Substitutions in a minibinder against Chloroflexota Dps

The target is the DNA starvation/stationary phase protection protein Dps, from Chloroflexota.

Target sequence: MAKKNTVLHEEQQAKLIELLNRRLADVIDLQLQSRQAYWNVEGPHFMALRELFDKVAQGVEEYANLIAGRIVQLGGKAEGTVQTVAMRSSLDRYWLSTAEGNGHIDALSTTLTDFGRHAHYASAQASELNDADSAAILTEIGRGIDKWLWLVSTNQQSGS

Starting binder sequence: MSEESEDLKKGLDEIIDEMIDAAEEFIKNGGDSEEYQKFMEESQKRLQELDEELAEEEKKEEEQ

Modelled complex:
């Protein structure tokens, strides 16, 4: 009985750790894409957009810490170096050739939308694995991403 | 950087923080609130005005 429960618990924790490490790679990639938008933004609203993108990058970094912290609580190892992120991330490539002012807004909006979808889906997966704490963290992150998406996308609404 | 430019950048950061707080309330309320949209539109106008003032201030500093 106890031996059987221990094996089942370890399999569920391994799945949770893998799920969370996939989202960790995604969120680190998102942080880097947010910094790329920050470095390259141009146009008449340059300083305001730069400040907003800096706030996005900082917020996303905190989500990485939440995910990594949960991985460690589950007995796993958080894996967030550039080689691992490049191999695991499910986010699309950020194409500088298509981005200027509003193009950076569009690029970051797309990436925020994609990651938000992954975070909400991962919350459902954690719930199916009976990990309410991981599901709550992922839902909180998804709500935070919705906030950043709202802020970023409203900067496309000018005049008329 | 002049003291005027620093004050303008502080103002920019403060408006961005206000927009972040409003967006958080907007998401919590599940909403498509016209009130939040008006606030965001007005905040963008304030940001544009500060951006323009900052650009002019930095231009003066370069000419000196």
């Amino acid at each position: 009985m106890a031996k059987k429960n221990t094996v089942l618990h370890e399999e569920q924790q391994a799945k949770l750790i893998e799920l969370l490490n996939r989202r960790l790679a995604d969120v680190i990639d998102l942080q880097l894409q947010s910094r790329q938008a920050y470095w390259n933004v141009e146009g008449p609203h340059f300083m305001a957009l730069r400040e907003l993108f800096d706030k996005v990058a900082q917020g996303v970094e905190e989500y990485a810490n939440l995910i990594a912290g949960r991985i460690v609580q589950l007995g796993g190892k958080a894996e967030g170096t550039v080689q691992t992120v490049a191999m695991r991330s499910s986010l699309d490539r950020y194409w500088l050739s298509t981005a200027e002012g509003n193009g950076h807004i569009d690029a970051l909006s797309t990436t925020l939308t994609d990651f938000g979808r992954h975070a909400h889906y991962a919350s459902a997966q954690a719930s199916e694995l009976n990990d309410a704490d991981s599901a709550a963290i992922l839902t909180e992150i998804g709500r935070g991403i919705d906030k950043w998406l709202w802020l970023v996308s409203t900067n496309q609404q000018s005049g008329s | 950087m002049s003291e005027e430019s620093e004050d303008l950048k502080k103002g920019l950061d403060e408006i961005i923080d206000e927009m972040i707080d409003a967006a958080e309330e907007f998401i919590k309320n599940g909403g498509d609130s016209e009130e939040y949209q008006k606030f965001m539109e007005e905040s963008q106008k304030r940001l544009q005005e500060l951006d323009e003032e900052l650009a002019e201030e930095e231009k003066k500093e370069e000419e000196q």

All structures and outcomes here are computed, and none comes from a binding measurement.

Trial 1 makes Q37F and Q44T in helix 2 of the starting design, which serves as the current lead. Binder Q37 grazes target W150, and Q44 lies lightly against target T154, N155 and Q157. Predicted binding moves downward, and the pair is dropped. The variant has no reliable bound model, so contacts cannot show which substitution is responsible.

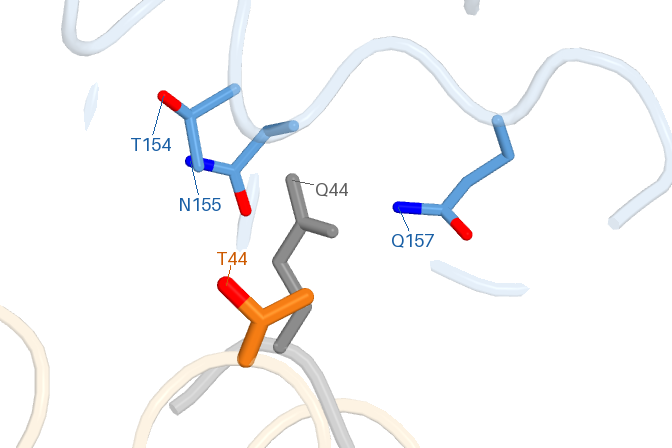
Q44T beside target T154, N155 and Q157, with the old side chain in gray, the new one in orange and target residues in blue. Here and below, any dashes link polar atoms that lie close in one sampled model; a bond that most other predictions lack is treated as absent in the text.

Trial 2 combines I20E and D51Q. In helix 1, binder I20 rests against target K55, K147, W148 and L151. In helix 2, D51 touches target H45 and M47 and hydrogen bonds to the backbone of target M47 and A48. The modelled interface is far worse than that of the current lead, with no trustworthy placement of the binder. Burying a charge at position 20 and disturbing the backbone bonds at 51 could each be costly.

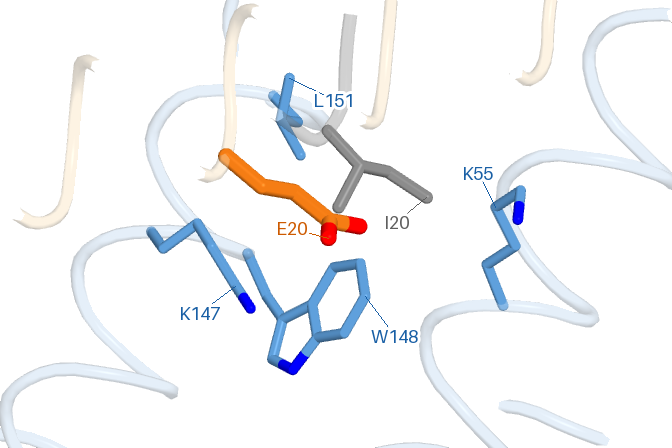
I20E among target K55, K147, W148 and L151.

Trial 3 makes I20Q alone, replacing the isoleucine that sits among target K55, K147, W148 and L151. Predicted binding trails the current lead by a wide margin, and the complex cannot be modelled with confidence. Since even a neutral polar residue fares badly, the site probably needs a hydrophobic side chain against the tryptophan, the leucine and the hydrocarbon stems of the lysines.

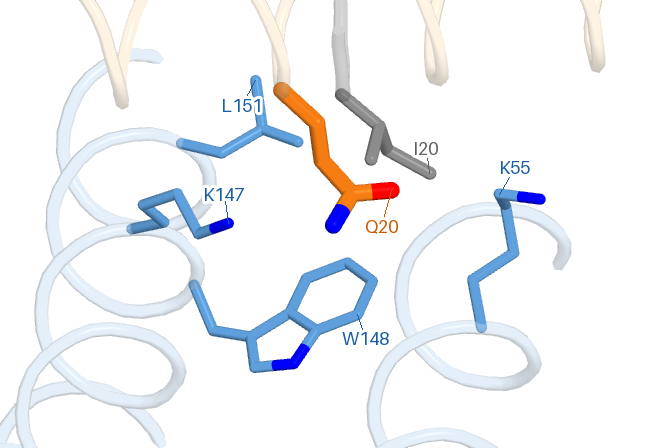
I20Q with target K55, K147, W148 and L151.

Trial 4 makes A23L in helix 1, where the binder's alanine lies against target W150 and L151. With A23L, the binder is expected to grip the target far worse, and no dependable bound arrangement emerges. Leucine is also hydrophobic, so the likely problem is size: a methyl group allows a close approach that a larger side chain would hinder.

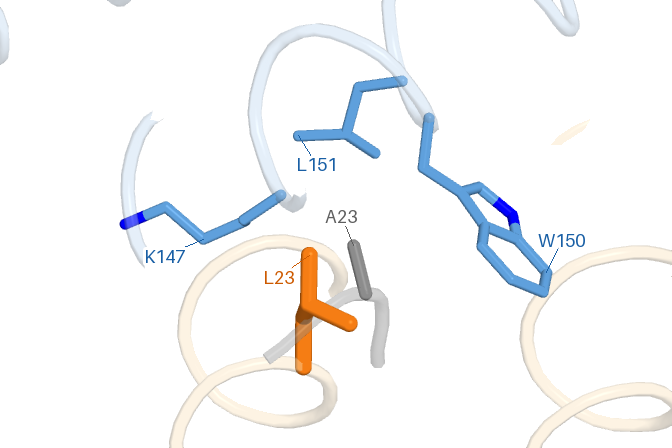
A23L next to target K147, W150 and L151.

Trial 5 pairs D13K with I27M, both in helix 1. Binder D13 forms a salt bridge with target K55 but sits near the like charge of target E51, while I27 touches target D146 and K147. Relative to the current lead, the predicted interaction is neither stronger nor weaker, and the pair is not kept. K13 lies against E51 without the bridge to K55, and M27 additionally reaches target W150. Binder L12 gains contact with E51, while I20, M40 and D51 lose contact with target K147, W150 and M47, respectively. Gains and losses may cancel.

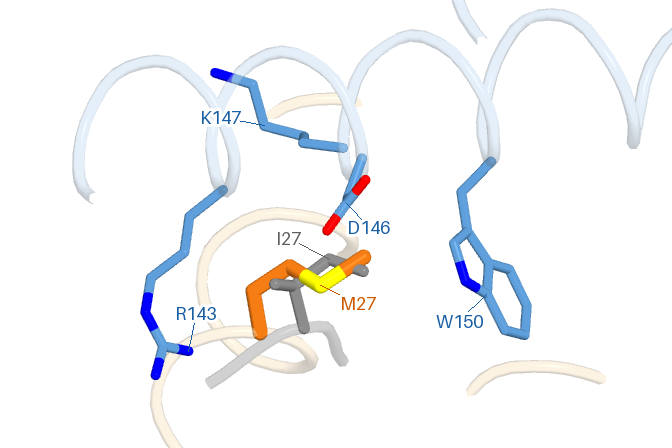
I27M with target R143, D146, K147 and W150.

Trial 6 makes D17G and E24Q in helix 1. Binder D17 forms a salt bridge with target K55, and E24 only brushes target K147. The predicted consequence for complex formation is a large loss, with no credible bound model. The pair removes acidic groups facing target lysines, and glycine tends to destabilize a helix, but these possible causes cannot be separated.

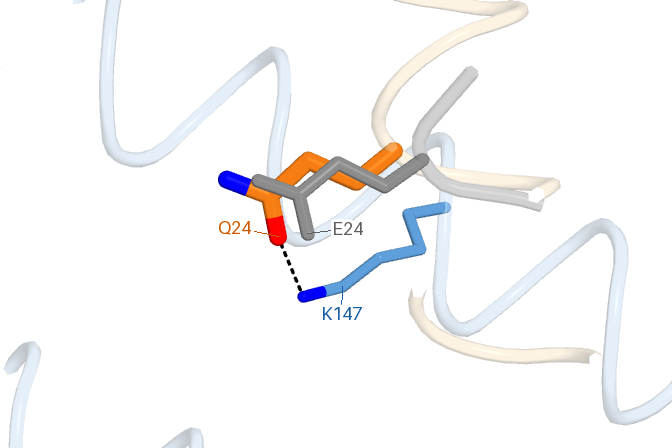
E24Q beside target K147.

Trial 7 makes Y36T in helix 2, where the binder's tyrosine has no consistent contact with the target. Predicted binding moves upward, and this variant becomes the current lead. T36 settles against target W150. A compact side chain may fit beside the indole ring in a way that the bulky tyrosine does not.

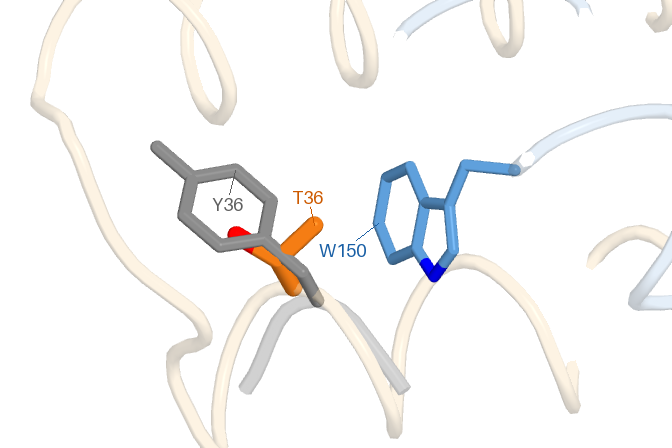
Y36T beside target W150.

Trial 8 combines D17N and I27N. In the current lead, binder D17 bridges to target K55, and I27 lies against target R143, D146 and K147. The modelled interface is worse than that of the current lead. N17 hydrogen bonds to K55, while N27 bonds to the R143 backbone and touches K147 but not D146. Binder Q44 loses a hydrogen bond to target T154. The new bonds apparently do not repay the lost charge pairing and hydrophobic surface.

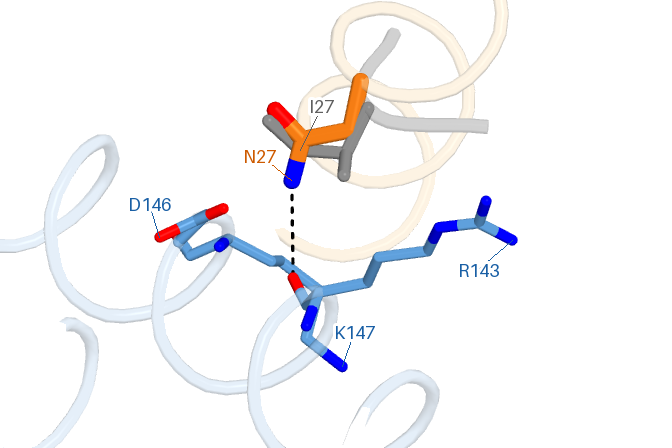
I27N with target R143, D146 and K147.

Trial 9 makes Q37N, shortening a helix 2 side chain that has no persistent target contact in the current lead. Predicted binding resembles that of the current lead, which stays in place. N37 just grazes target W150, probably too lightly to matter.

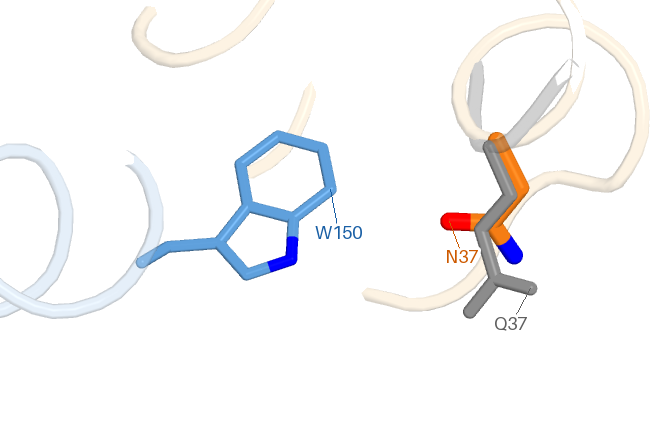
Q37N near target W150.

Trial 10 pairs I27V with L47I. Binder I27 touches target R143, D146 and K147, and L47, in helix 2, rests on target A48. With these substitutions, the binder is predicted to grip the target worse. V27 no longer reaches R143. I47 still touches A48, but binder D51 loses its hydrogen bond to the target M47 backbone. Either the shorter reach at 27 or the altered branching at 47 could be responsible.

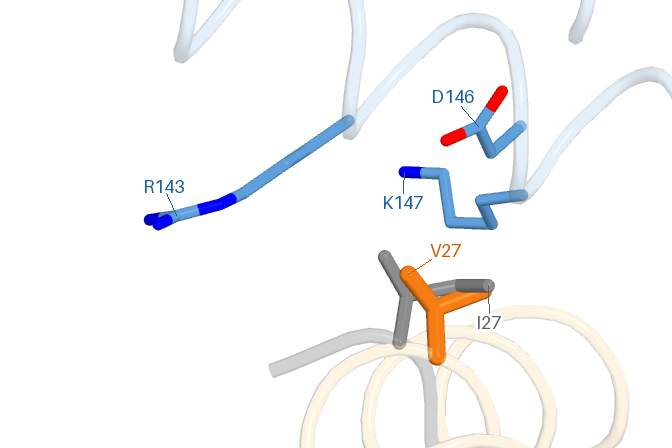
I27V with target R143, D146 and K147.

Trial 11 makes F26M in helix 1 and L54Y in helix 2. Binder F26 lies against target W150, and L54 against target M47. Relative to the current lead, the expected interaction is essentially unchanged, and neither substitution is adopted. Both new residues keep the same partners, and binder Q44 shifts its hydrogen bond to the backbone of target T154. These positions seem to accept more than one large, mostly nonpolar side chain.

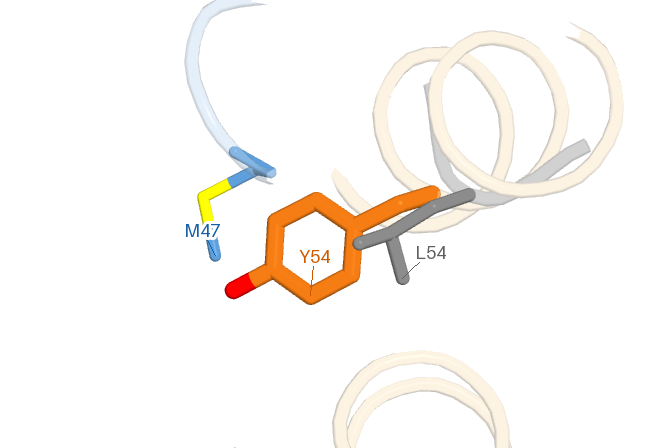
L54Y against target M47.

Trial 12 makes E24P, replacing the helix 1 glutamate that now rests on target K147. The predicted effect on complex formation is a loss. P24 still touches K147, but the surrounding contacts shift. Binder I27 trades target R143 and D146 for W150, and I16 leaves target A48, while M19 and M40 pick up target L151 and T154, respectively. Proline probably distorts the helix, and it also removes a negative charge near the lysine.

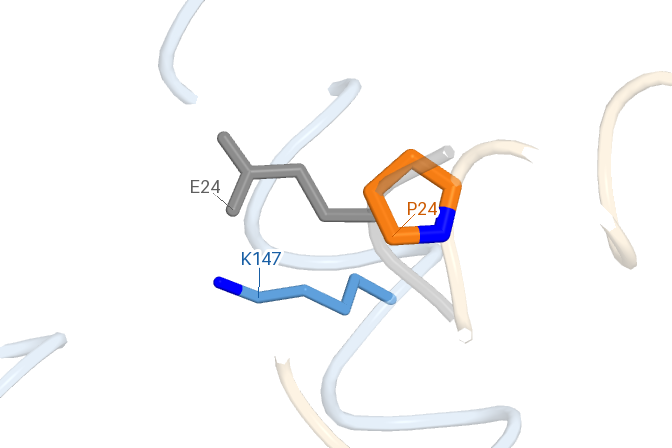
E24P beside target K147.

Trial 13 combines I27T and L54F. Binder I27 touches target R143, D146 and K147, and L54 touches target M47. Predicted binding heads downward, and the pair is set aside. T27 loses D146, whereas F54 keeps M47. Since an aromatic residue at 54 is tolerated in trial 11, the smaller, more polar residue at 27 is the likelier cause, although it is not tested alone.

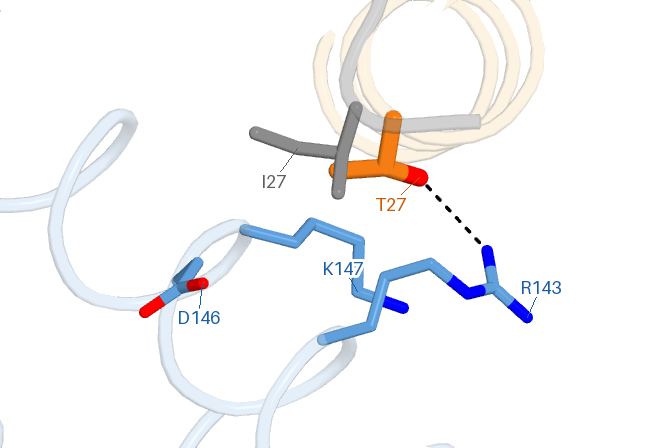
I27T with target R143, D146 and K147.

Trial 14 makes Q48K in helix 2, where the binder's glutamine lies against target H45 and hydrogen bonds to it. The modelled interface is about equal to that of the current lead, which is retained. K48 keeps the contact without the bond, and binder K9 leaves target M47. Neither lost interaction appears to contribute much.

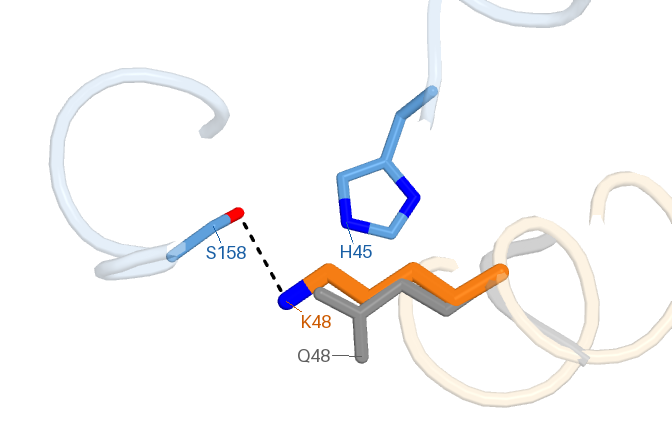
Q48K near target H45 and S158.

Trial 15 makes S33R and M40L in helix 2. Binder S33 has no regular target contact, and M40 lies against target W150. Predicted binding surpasses that of the current lead, and both substitutions are carried forward alongside Y36T. R33 and L40 both touch W150, and binder Q37 now hydrogen bonds to it. Binder E24 gains a salt bridge with target K147, while Q44 loses its bond to target T154. Fuller enclosure of the tryptophan is a plausible reason, but neither substitution can be credited individually.

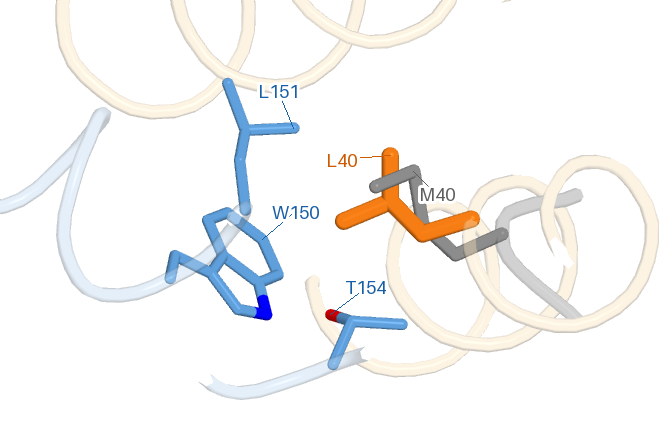
M40L with target W150, L151 and T154.

Trial 16 brings I20Q and A23L together in the new lead. Binder I20 contacts target K55, K147, W148 and L151, and A23 contacts target W150 and L151. With this pair, the binder is expected to hold the target far less well. Q20 keeps only W148, while L23 adds K147 to the alanine's partners. Binder I27 loses target D146, and Q44 touches target T154. As the single substitutions suggest, polarity at 20 and bulk at 23 both seem to be poor fits.

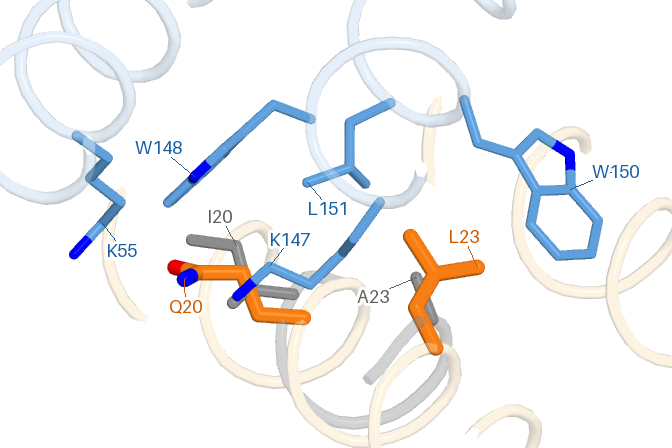
I20Q and A23L among target K55, K147, W148, W150 and L151.

Trial 17 pairs L12I with I27M in helix 1. Binder L12 touches target M47 and A48, and I27 touches target R143, D146 and K147. Relative to the current lead, the predicted interaction is stronger, and this variant takes over. I12 keeps only A48, M27 adds target W150 to the isoleucine's partners, and binder D13 comes to rest on target E51. Methionine's flexible reach may help, but it brings no net gain alongside D13K in trial 5, so the benefit could depend on L12I or on the earlier helix 2 substitutions.

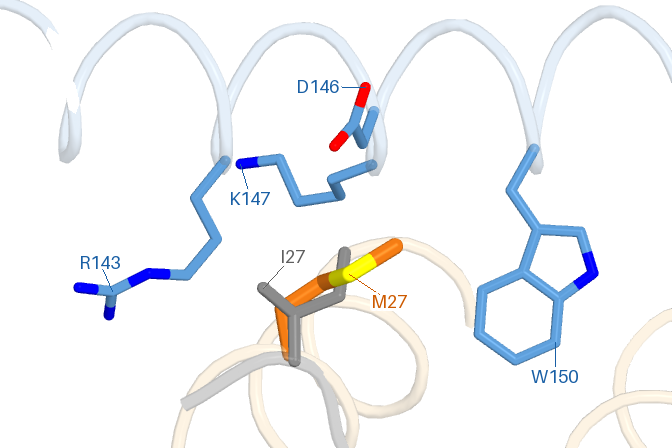
I27M in the later background, with target R143, D146, K147 and W150.

Trial 18 makes T36N and L47Y in helix 2. Binder T36 lies against target W150, and L47 against target A48. The predicted result for complex formation is a loss, and the pair is dropped. Both new residues keep those partners, Y47 adds a hydrogen bond to target N155, and binder Q44 also comes to lie against N155. The contacts do not explain the decline.

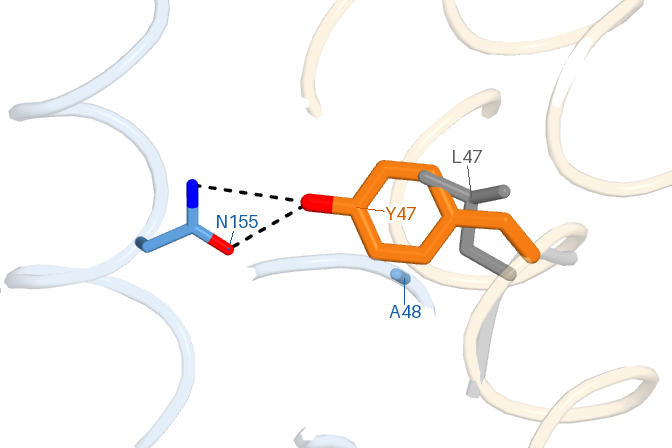
L47Y with target A48 and N155.

The best design overall comes from trial 17 and carries L12I, I27M, S33R, Y36T and M40L. Its interface is modelled with confidence, and it is predicted to bind far better than the starting design.

Final binder sequence: MSEESEDLKKGIDEIIDEMIDAAEEFMKNGGDREETQKFLEESQKRLQELDEELAEEEKKEEEQ

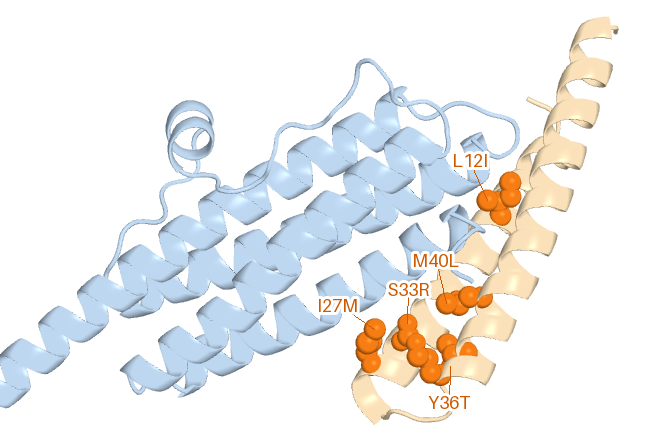
The whole final complex, with the target in pale blue, the binder in pale orange and side chains that differ from the start as orange spheres.

The predictions favor a binder that covers the hydrophobic surface of target W148, W150 and L151. The clearest requirements are a hydrophobic residue such as isoleucine at binder position 20 and a small one such as alanine at 23. Around target W150, the favored arrangement is a compact threonine at 36, with F26, R33, Q37 and L40 close by. Position 27 appears to suit isoleucine or methionine, which span target R143, D146 and K147. Acidic residues at binder 17 and 24 complement target K55 and K147, though their charges are never tested in isolation.

At the other end of the interface, the best model places binder I12, I16 and L47 on target A48, with D51 bonded to that residue's backbone and L54 on target M47. Binder positions 26, 37, 48 and 54 show some tolerance for substitution. The predictions argue against polar residues at 20, bulk at 23 and proline at 24. With less certainty, because they appear only in pairs, they also disfavor short or polar residues at 27, loss of the aspartate at 17 and replacement of the leucine at 47.